Nanobody substitutions against an RNA polymerase alpha C-terminal domain protein

The target was an RNA polymerase alpha subunit C-terminal domain-containing protein from Bacteroidota.

Target sequence: MIMNKQAQTHPIATLETTVEFREACRKHGFETFEELLEIQSEDLTGKYCFSMHNLMEFVEIARKLGLEDEIKEGDWW

Starting nanobody, numbered sequentially along the chain: EVQLVESGGGTVQPGGSLRLSCEVSGTYSSIKSLGWDRQAPGKQRELVATISFMLIIEYADSVKGRFAISRDKDKNTVYLEMNNLKPEDTAVYYCDVRFRSASTGRVQRSWGQGTQVTVSS

Computed backbone of the complex, before any changes:
């Protein structure tokens, strides 16, 4: 029997988010949560202009999805 | 990899206070969380407190309101302020880190050597 190894992607449109979070994602063409996970958190707030509220929501969603280890936190420590 | 050095343990009377320190050093890609575990004789190790990205803090129910975790990034140190100590807080306390290894790319967990806290009359 072949184990299902397909990592499930999470379309942002299917997630329970604030309108502000969805608009921040739409503005830069982000369609899946996994696309956000590939971006350094410093760039989310810098280059992609996420507010700190957007960033906290990103972290909360990642934790709910069991993906918090995939966050690229940069130098928060 | 990451090295952890705890200090600050000791013996106090019930109602007393102690401050534990943990100095963090070594090589890693990123830190996922830092915290404190404890293990009393004959018991399983249990999580006491953690701090993670966005400064999210979590405590075990048994210590809420009495213990406070904090960090000082400039000193590479995480602290546990323990107040109103009770005999049931007696344990070896371990600093705990979850980090992404620079060499393997995987998230790993490490503990320090432990520091004894004894609360007795």
């Amino acid at each position: 029997m072949i184990m299902n190894k397909q990592a499930q992607t999470h379309p942002i449109a299917t997630l329970e988010t604030t309108v502000e979070f969805r608009e921040a994602c739409r503005k830069h063409g982000f369609e899946t949560f996994e696309e956000l996970l590939e971006i350094q958190s410093e760039d989310l707030t810098g280059k992609y202009c996420f507010s700190m509220h957007n960033l906290m929501e990103f972290v909360e969603i990642a934790r709910k999805l069991g993906l918090e280890d995939e966050i690229k936190e940069g130098d928060w420590w | 990899e990451v090295q952890l050095v705890e200090s600050g343990g000791g013996t106090v009377q019930p109602g007393g206070s102690l401050r534990l320190s943990c100095e963090v050093s070594g090589t890693y890609s990123s830190i996922k969380s830092l915290g404190w575990d404890r293990q009393a004789p004959g018991k399983q190790r249990e999580l006491v407190a953690t701090i993670s990205f966005m400064l999210i803090i979590e405590y075990a129910d048994s210590v809420k309101g009495r213990f406070a975790i904090s960090r000082d990034k400039d000193k590479n140190t995480v602290y546990l302020e323990m107040n109103n100590l009770k005999p049931e807080d007696t344990a070896v306390y371990y600093c705990d880190v979850r980090f992404r290894s620079a060499s393997t790319g995987r998230v790993q967990r490490s503990w320090g050597q432990g520091t004894q806290v004894t609360v007795s009359s």

All structures and binding outcomes here were computed, and none was measured.

The first candidate carried M54V in the binder's CDR2, where methionine lay against target M52, L55 and M56. When this substitution was introduced, what we saw was much looser predicted binding, so the starting design remained the baseline. Valine reached only target L55. Its short, branched side chain probably could not spread across this hydrophobic helical surface as the long, flexible methionine did.

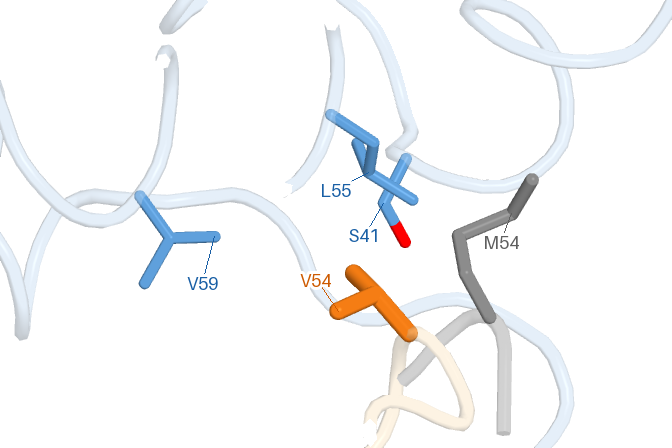
M54V near target S41, L55 and V59, with the old binder laid onto the new pose, the old side chain gray, the new one orange and target residues blue. Throughout, dashed lines are the polar contacts of just the one model drawn; the text goes by what most predictions agree on, which may be fewer bonds.

Next came I31Y in CDR1. The isoleucine touched target W76 and W77 and made a backbone hydrogen bond to W76. Against the baseline, I31Y was predicted to bind far more weakly. Tyrosine kept that bond and the W77 contact but no longer packed against W76. Binder V24, M54 and K73 also lost contacts, suggesting that the bulky ring disturbed the fit well beyond its own site.

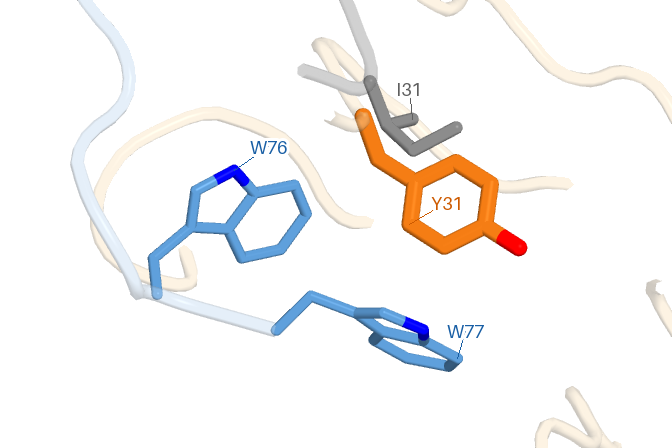
Binder I31Y beside target W76 and W77.

V107Y changed a CDR3 valine that rested against target D69. Once it was in the sequence, predicted affinity was much lower. The candidate could not be placed reliably on the target, leaving no contacts to interpret. Tyrosine may simply have been too large for the space beside D69.

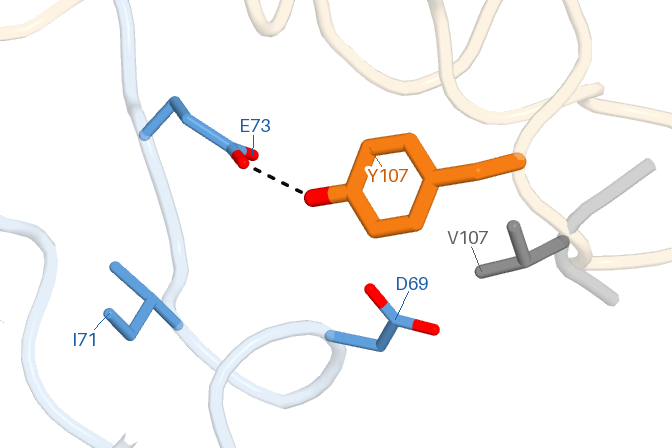
Binder V107Y with target D69, I71 and E73.

In CDR2, I51V shortened an isoleucine that only grazed target W76. With this substitution introduced, we saw tighter predicted binding, and the candidate became the baseline. Valine now packed against W76, although binder K73 lost its hydrogen bond to the backbone of target D75. A smaller residue can make better contact if its surroundings settle closer, which may be what happened here.

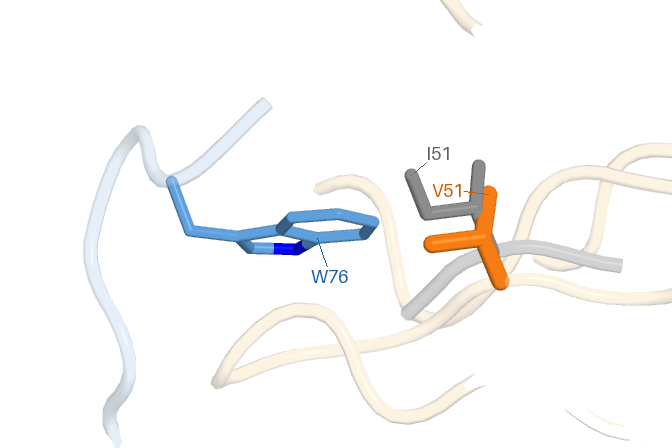
Binder I51V next to target W76.

With V51 carried forward, the next candidate added L34N in CDR1, where leucine contacted target W77. Compared with the new baseline, its modelled binding was weaker. Asparagine still touched W77, and binder R71 gained a hydrogen bond to that residue's backbone, but binder I31 stopped packing against target W76. A polar amide was probably a poorer neighbour for the tryptophan rings than leucine.

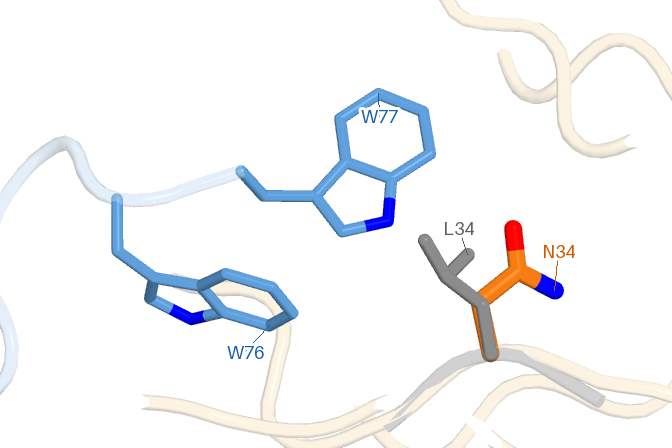
Binder L34N with target W76 and W77.

L34R replaced the same leucine beside target W77 with a long, positively charged side chain. Once arginine was in place, computed affinity was lower. The contact with W77 survived, but binder V24 and Y28 lost their packing and hydrogen bond to it, respectively, and binder I31 lost its packing against target W76. Making room for arginine seemed to unsettle the residues around both tryptophans.

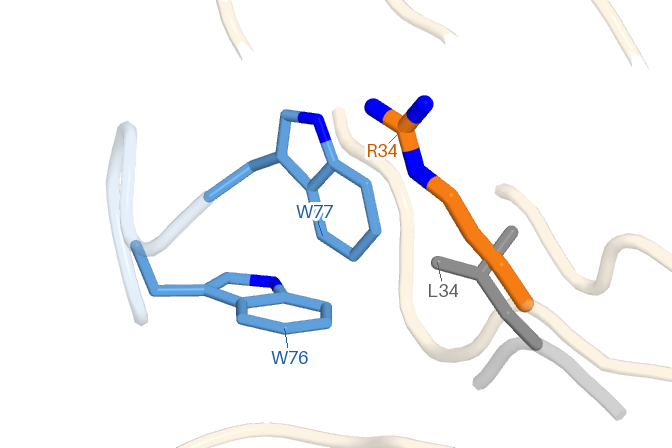
Binder L34R with target W76 and W77.

K32E reversed a charge in CDR1. The lysine formed a salt bridge with target E73, lay against D69 and E73, and hydrogen-bonded to the target backbone at D69 and I71. Introducing glutamate gave much looser predicted binding. No dependable bound arrangement emerged. A carboxylate cannot donate hydrogen bonds as lysine does, and this acidic stretch of the target probably repelled it.

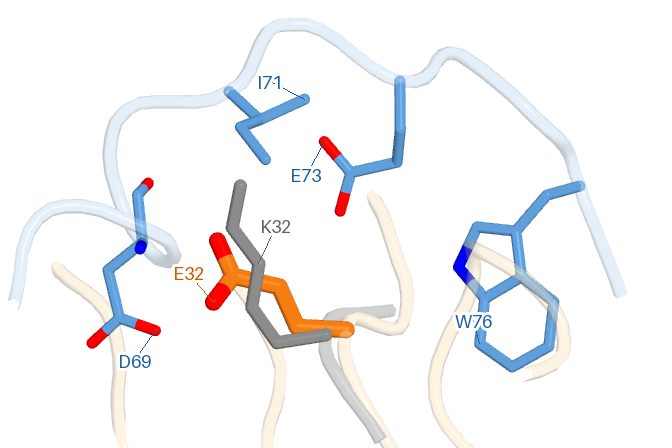
The K32E candidate laid onto the earlier design's pose, with target D69, I71, E73 and W76.

I31E returned to the CDR1 isoleucine that sat against target W76 and W77. Relative to the baseline, it was expected to bind far more weakly. Its position on the target was too uncertain to read contacts from. The likely cost was putting a charged group, which prefers water, where a hydrocarbon had covered aromatic rings.

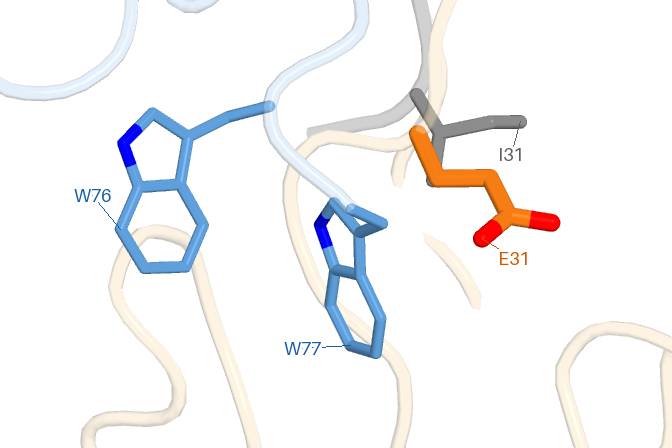
Binder I31E alongside target W76 and W77.

S52D altered a CDR2 serine that made only glancing contact with target R63 and W76. With aspartate in the sequence, predicted affinity was much lower. It brushed W76 and formed no salt bridge with R63. Binder S30, L34 and R100 gained contacts, but binder K32 lost its hydrogen bond and packing with target D69. The substitution appeared to shift the binder at the expense of those interactions.

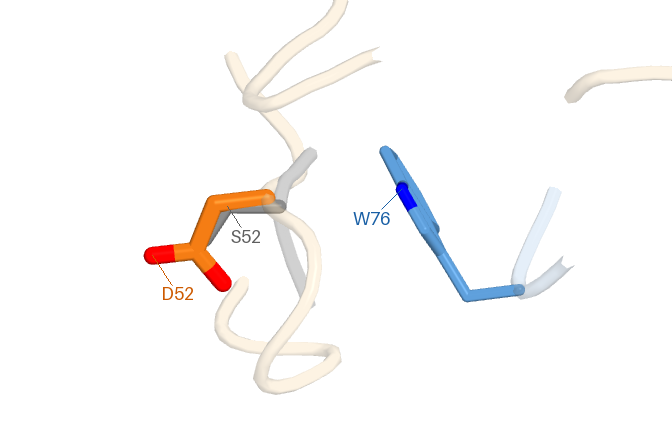
S52D near target W76, with the old binder laid onto the new pose.

S52R put a positive charge in place of that serine at the edge of target R63 and W76. When it was introduced, we saw far looser modelled binding. Arginine made a salt bridge with target E68 but also came close to the like charge of R63, while binder K32, M54 and K73 lost contacts. Repulsion and bulk probably outweighed the new ion pair.

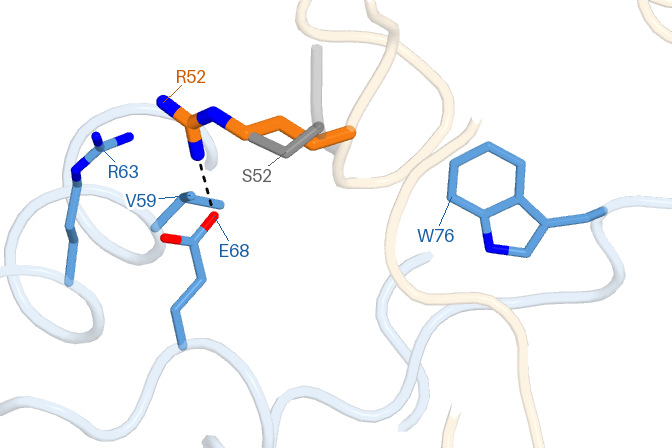
Binder S52R among target V59, R63, E68 and W76.

F53I changed the neighbouring CDR2 phenylalanine, which contacted target S41, V59, I71, E73 and W76. Set against the baseline, its predicted binding was much weaker. The complex could not be modelled with confidence. Isoleucine is also hydrophobic, so the inference was that the ring's size and flat shape mattered for bridging the target's helices and loop.

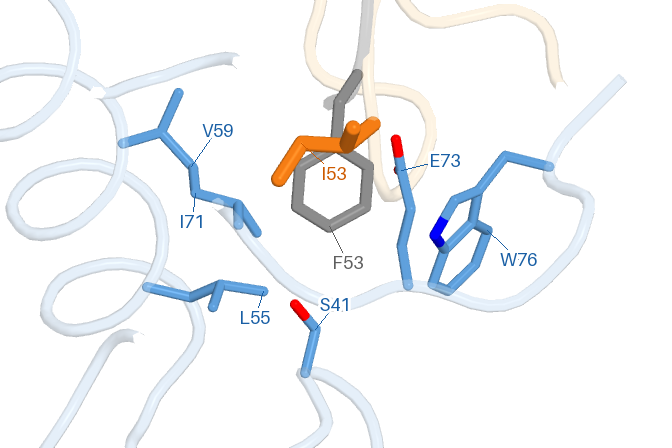
Binder F53I with target S41, L55, V59, I71, E73 and W76.

M54L exchanged the CDR2 methionine on target M52, L55 and M56 for a residue of similar size. Once leucine was present, expected affinity was lower. It touched the same target residues, and binder S52 even gained a hydrogen bond to target R63, so the contacts did not explain the result. Unbranched methionine may have fitted the surface more closely than either leucine or valine.

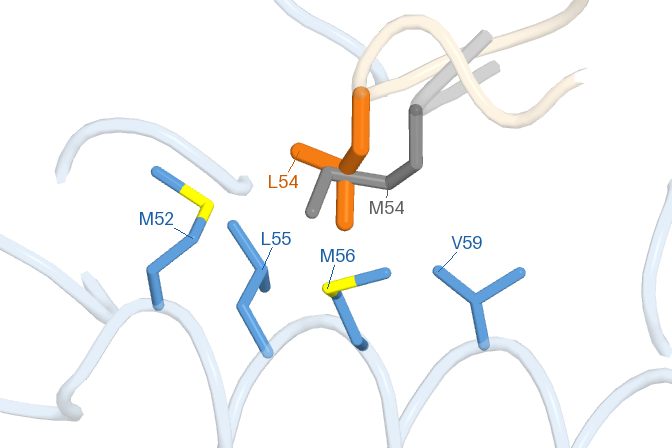
Binder M54L beside target M52, L55, M56 and V59.

In CDR3, R100F replaced an arginine that hydrogen-bonded to the backbone of target D69. Introducing it led to looser predicted binding. Phenylalanine found no consistent partner on the target. Its ring could not supply the hydrogen bond, and losing a positive charge near the acidic target residues D69 and E70 probably added to the cost.

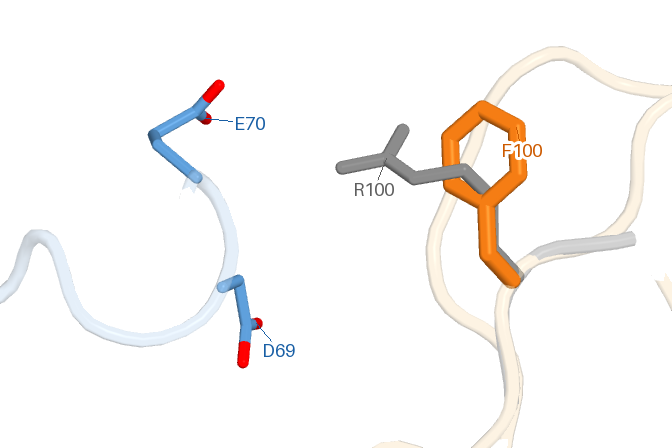
Binder R100F with target D69 and E70.

S52N placed a neutral amide where the CDR2 serine skimmed target R63 and W76. Versus the baseline, computed binding was far weaker. Asparagine hardly touched W76, and despite gains elsewhere, binder K32 lost its hydrogen bonds to the target backbone at D69 and I71, along with its D69 packing. Because asparagine is uncharged, size now looked like the shared difficulty at this position.

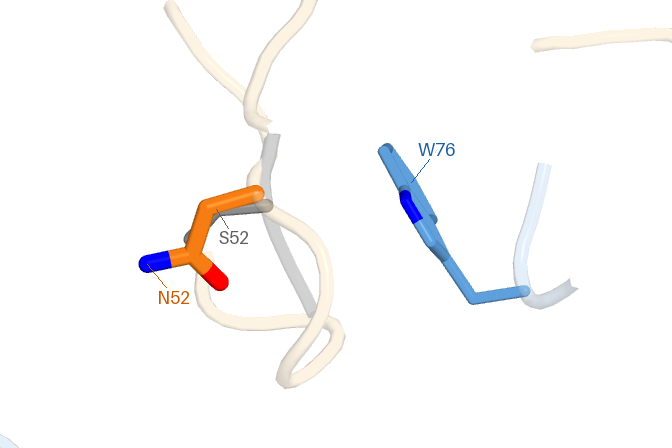
S52N beside target W76, with the old binder overlaid on the new pose.

S52W swapped the same serine, with its faint contacts to target R63 and W76, for a large aromatic residue. With tryptophan in the sequence, predicted affinity was much lower. The ring lay against target R63 and E68, but binder M54 left target M52 and M56, and binder K32 lost its hydrogen bond to target D69. New contacts again seemed to displace more useful ones.

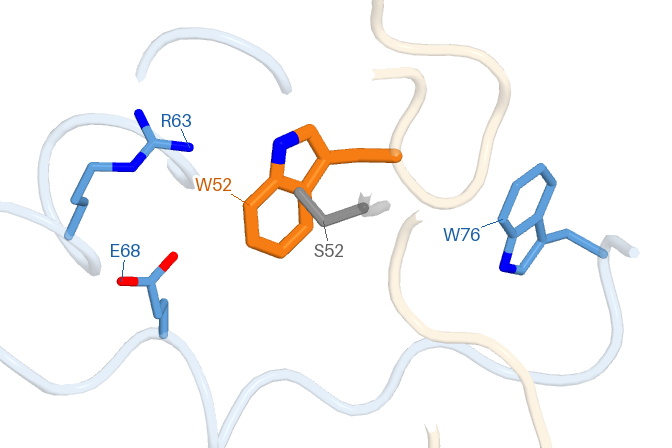
Binder S52W with target R63, E68 and W76.

I56P changed a CDR2 isoleucine that leaned on target M56. When proline was introduced, we saw tighter predicted binding, and this candidate became the baseline. Proline itself made no lasting contact with the target. However, binder M54 now reached target V59, and binder L55 moved from target W76 to V59 and E60. Proline restricts the backbone, so it may have favored a loop shape that set its neighbours against the target helix.

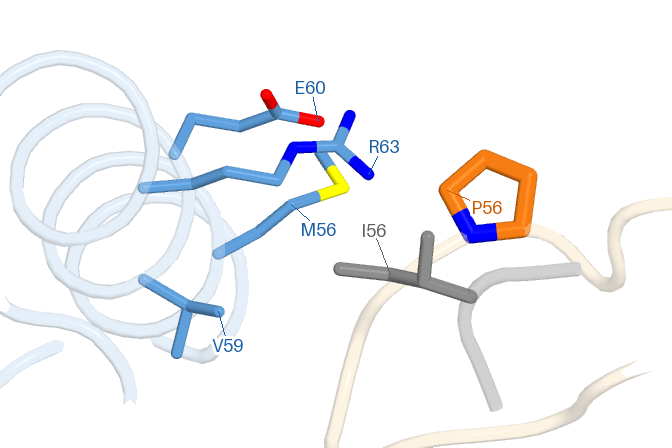
Binder I56P with target M56, V59, E60 and R63.

On the baseline carrying V51 and P56, L34H replaced the CDR1 leucine that touched target W77. In that comparison, L34H was predicted to bind more weakly. Histidine kept the W77 contact and no other contacts changed, so they offered no explanation. As with asparagine and arginine, greater polarity beside the tryptophan was a plausible cause.

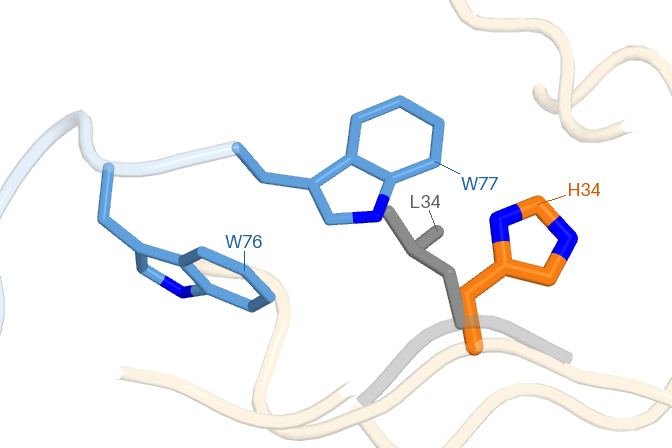
Binder L34H next to target W76 and W77.

The best design overall combined I51V and I56P. It was predicted to bind better than the starting nanobody, with moderate confidence in the modelled interface.

Final sequence: EVQLVESGGGTVQPGGSLRLSCEVSGTYSSIKSLGWDRQAPGKQRELVATVSFMLPIEYADSVKGRFAISRDKDKNTVYLEMNNLKPEDTAVYYCDVRFRSASTGRVQRSWGQGTQVTVSS

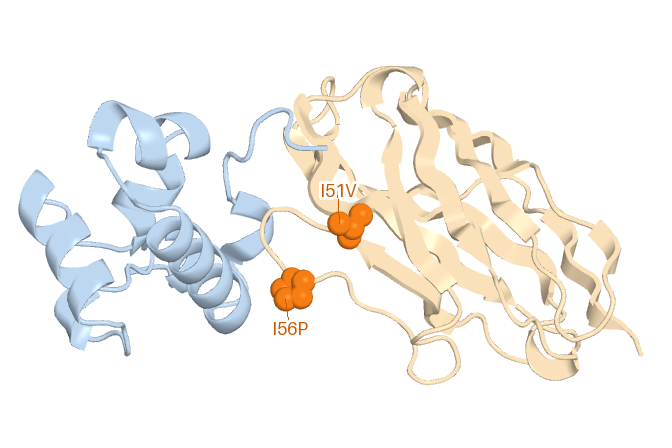
The whole final complex, with the target pale blue, the binder pale orange and the side chains changed by I51V and I56P as orange spheres.

Taken together, the predictions favored a binder that surrounded target W76 and W77 with modestly sized hydrophobic side chains, namely I31, L34 and V51, supported by V24, Y28, R71 and K73. At the target's hydrophobic helical surface, they favored an aromatic ring at binder position 53 and a flexible methionine at 54. Proline was preferred to isoleucine at binder position 56, probably for its effect on loop shape.

The target's acidic stretch appeared to want positive charges and hydrogen bond donors. In the final model, binder K32, R98, R100 and K73 paired with target E73, D69, E70 and D75, respectively, although only K32 and R100 were tested by substitution. The predictions argued against removing those two charges, adding polarity at binder position 34, placing a large ring at 31 or 107 or an acid at 31, and using branched aliphatic residues at 53 or 54. They also favored keeping binder S52 small, since every larger residue tried there fared far worse, whatever its charge.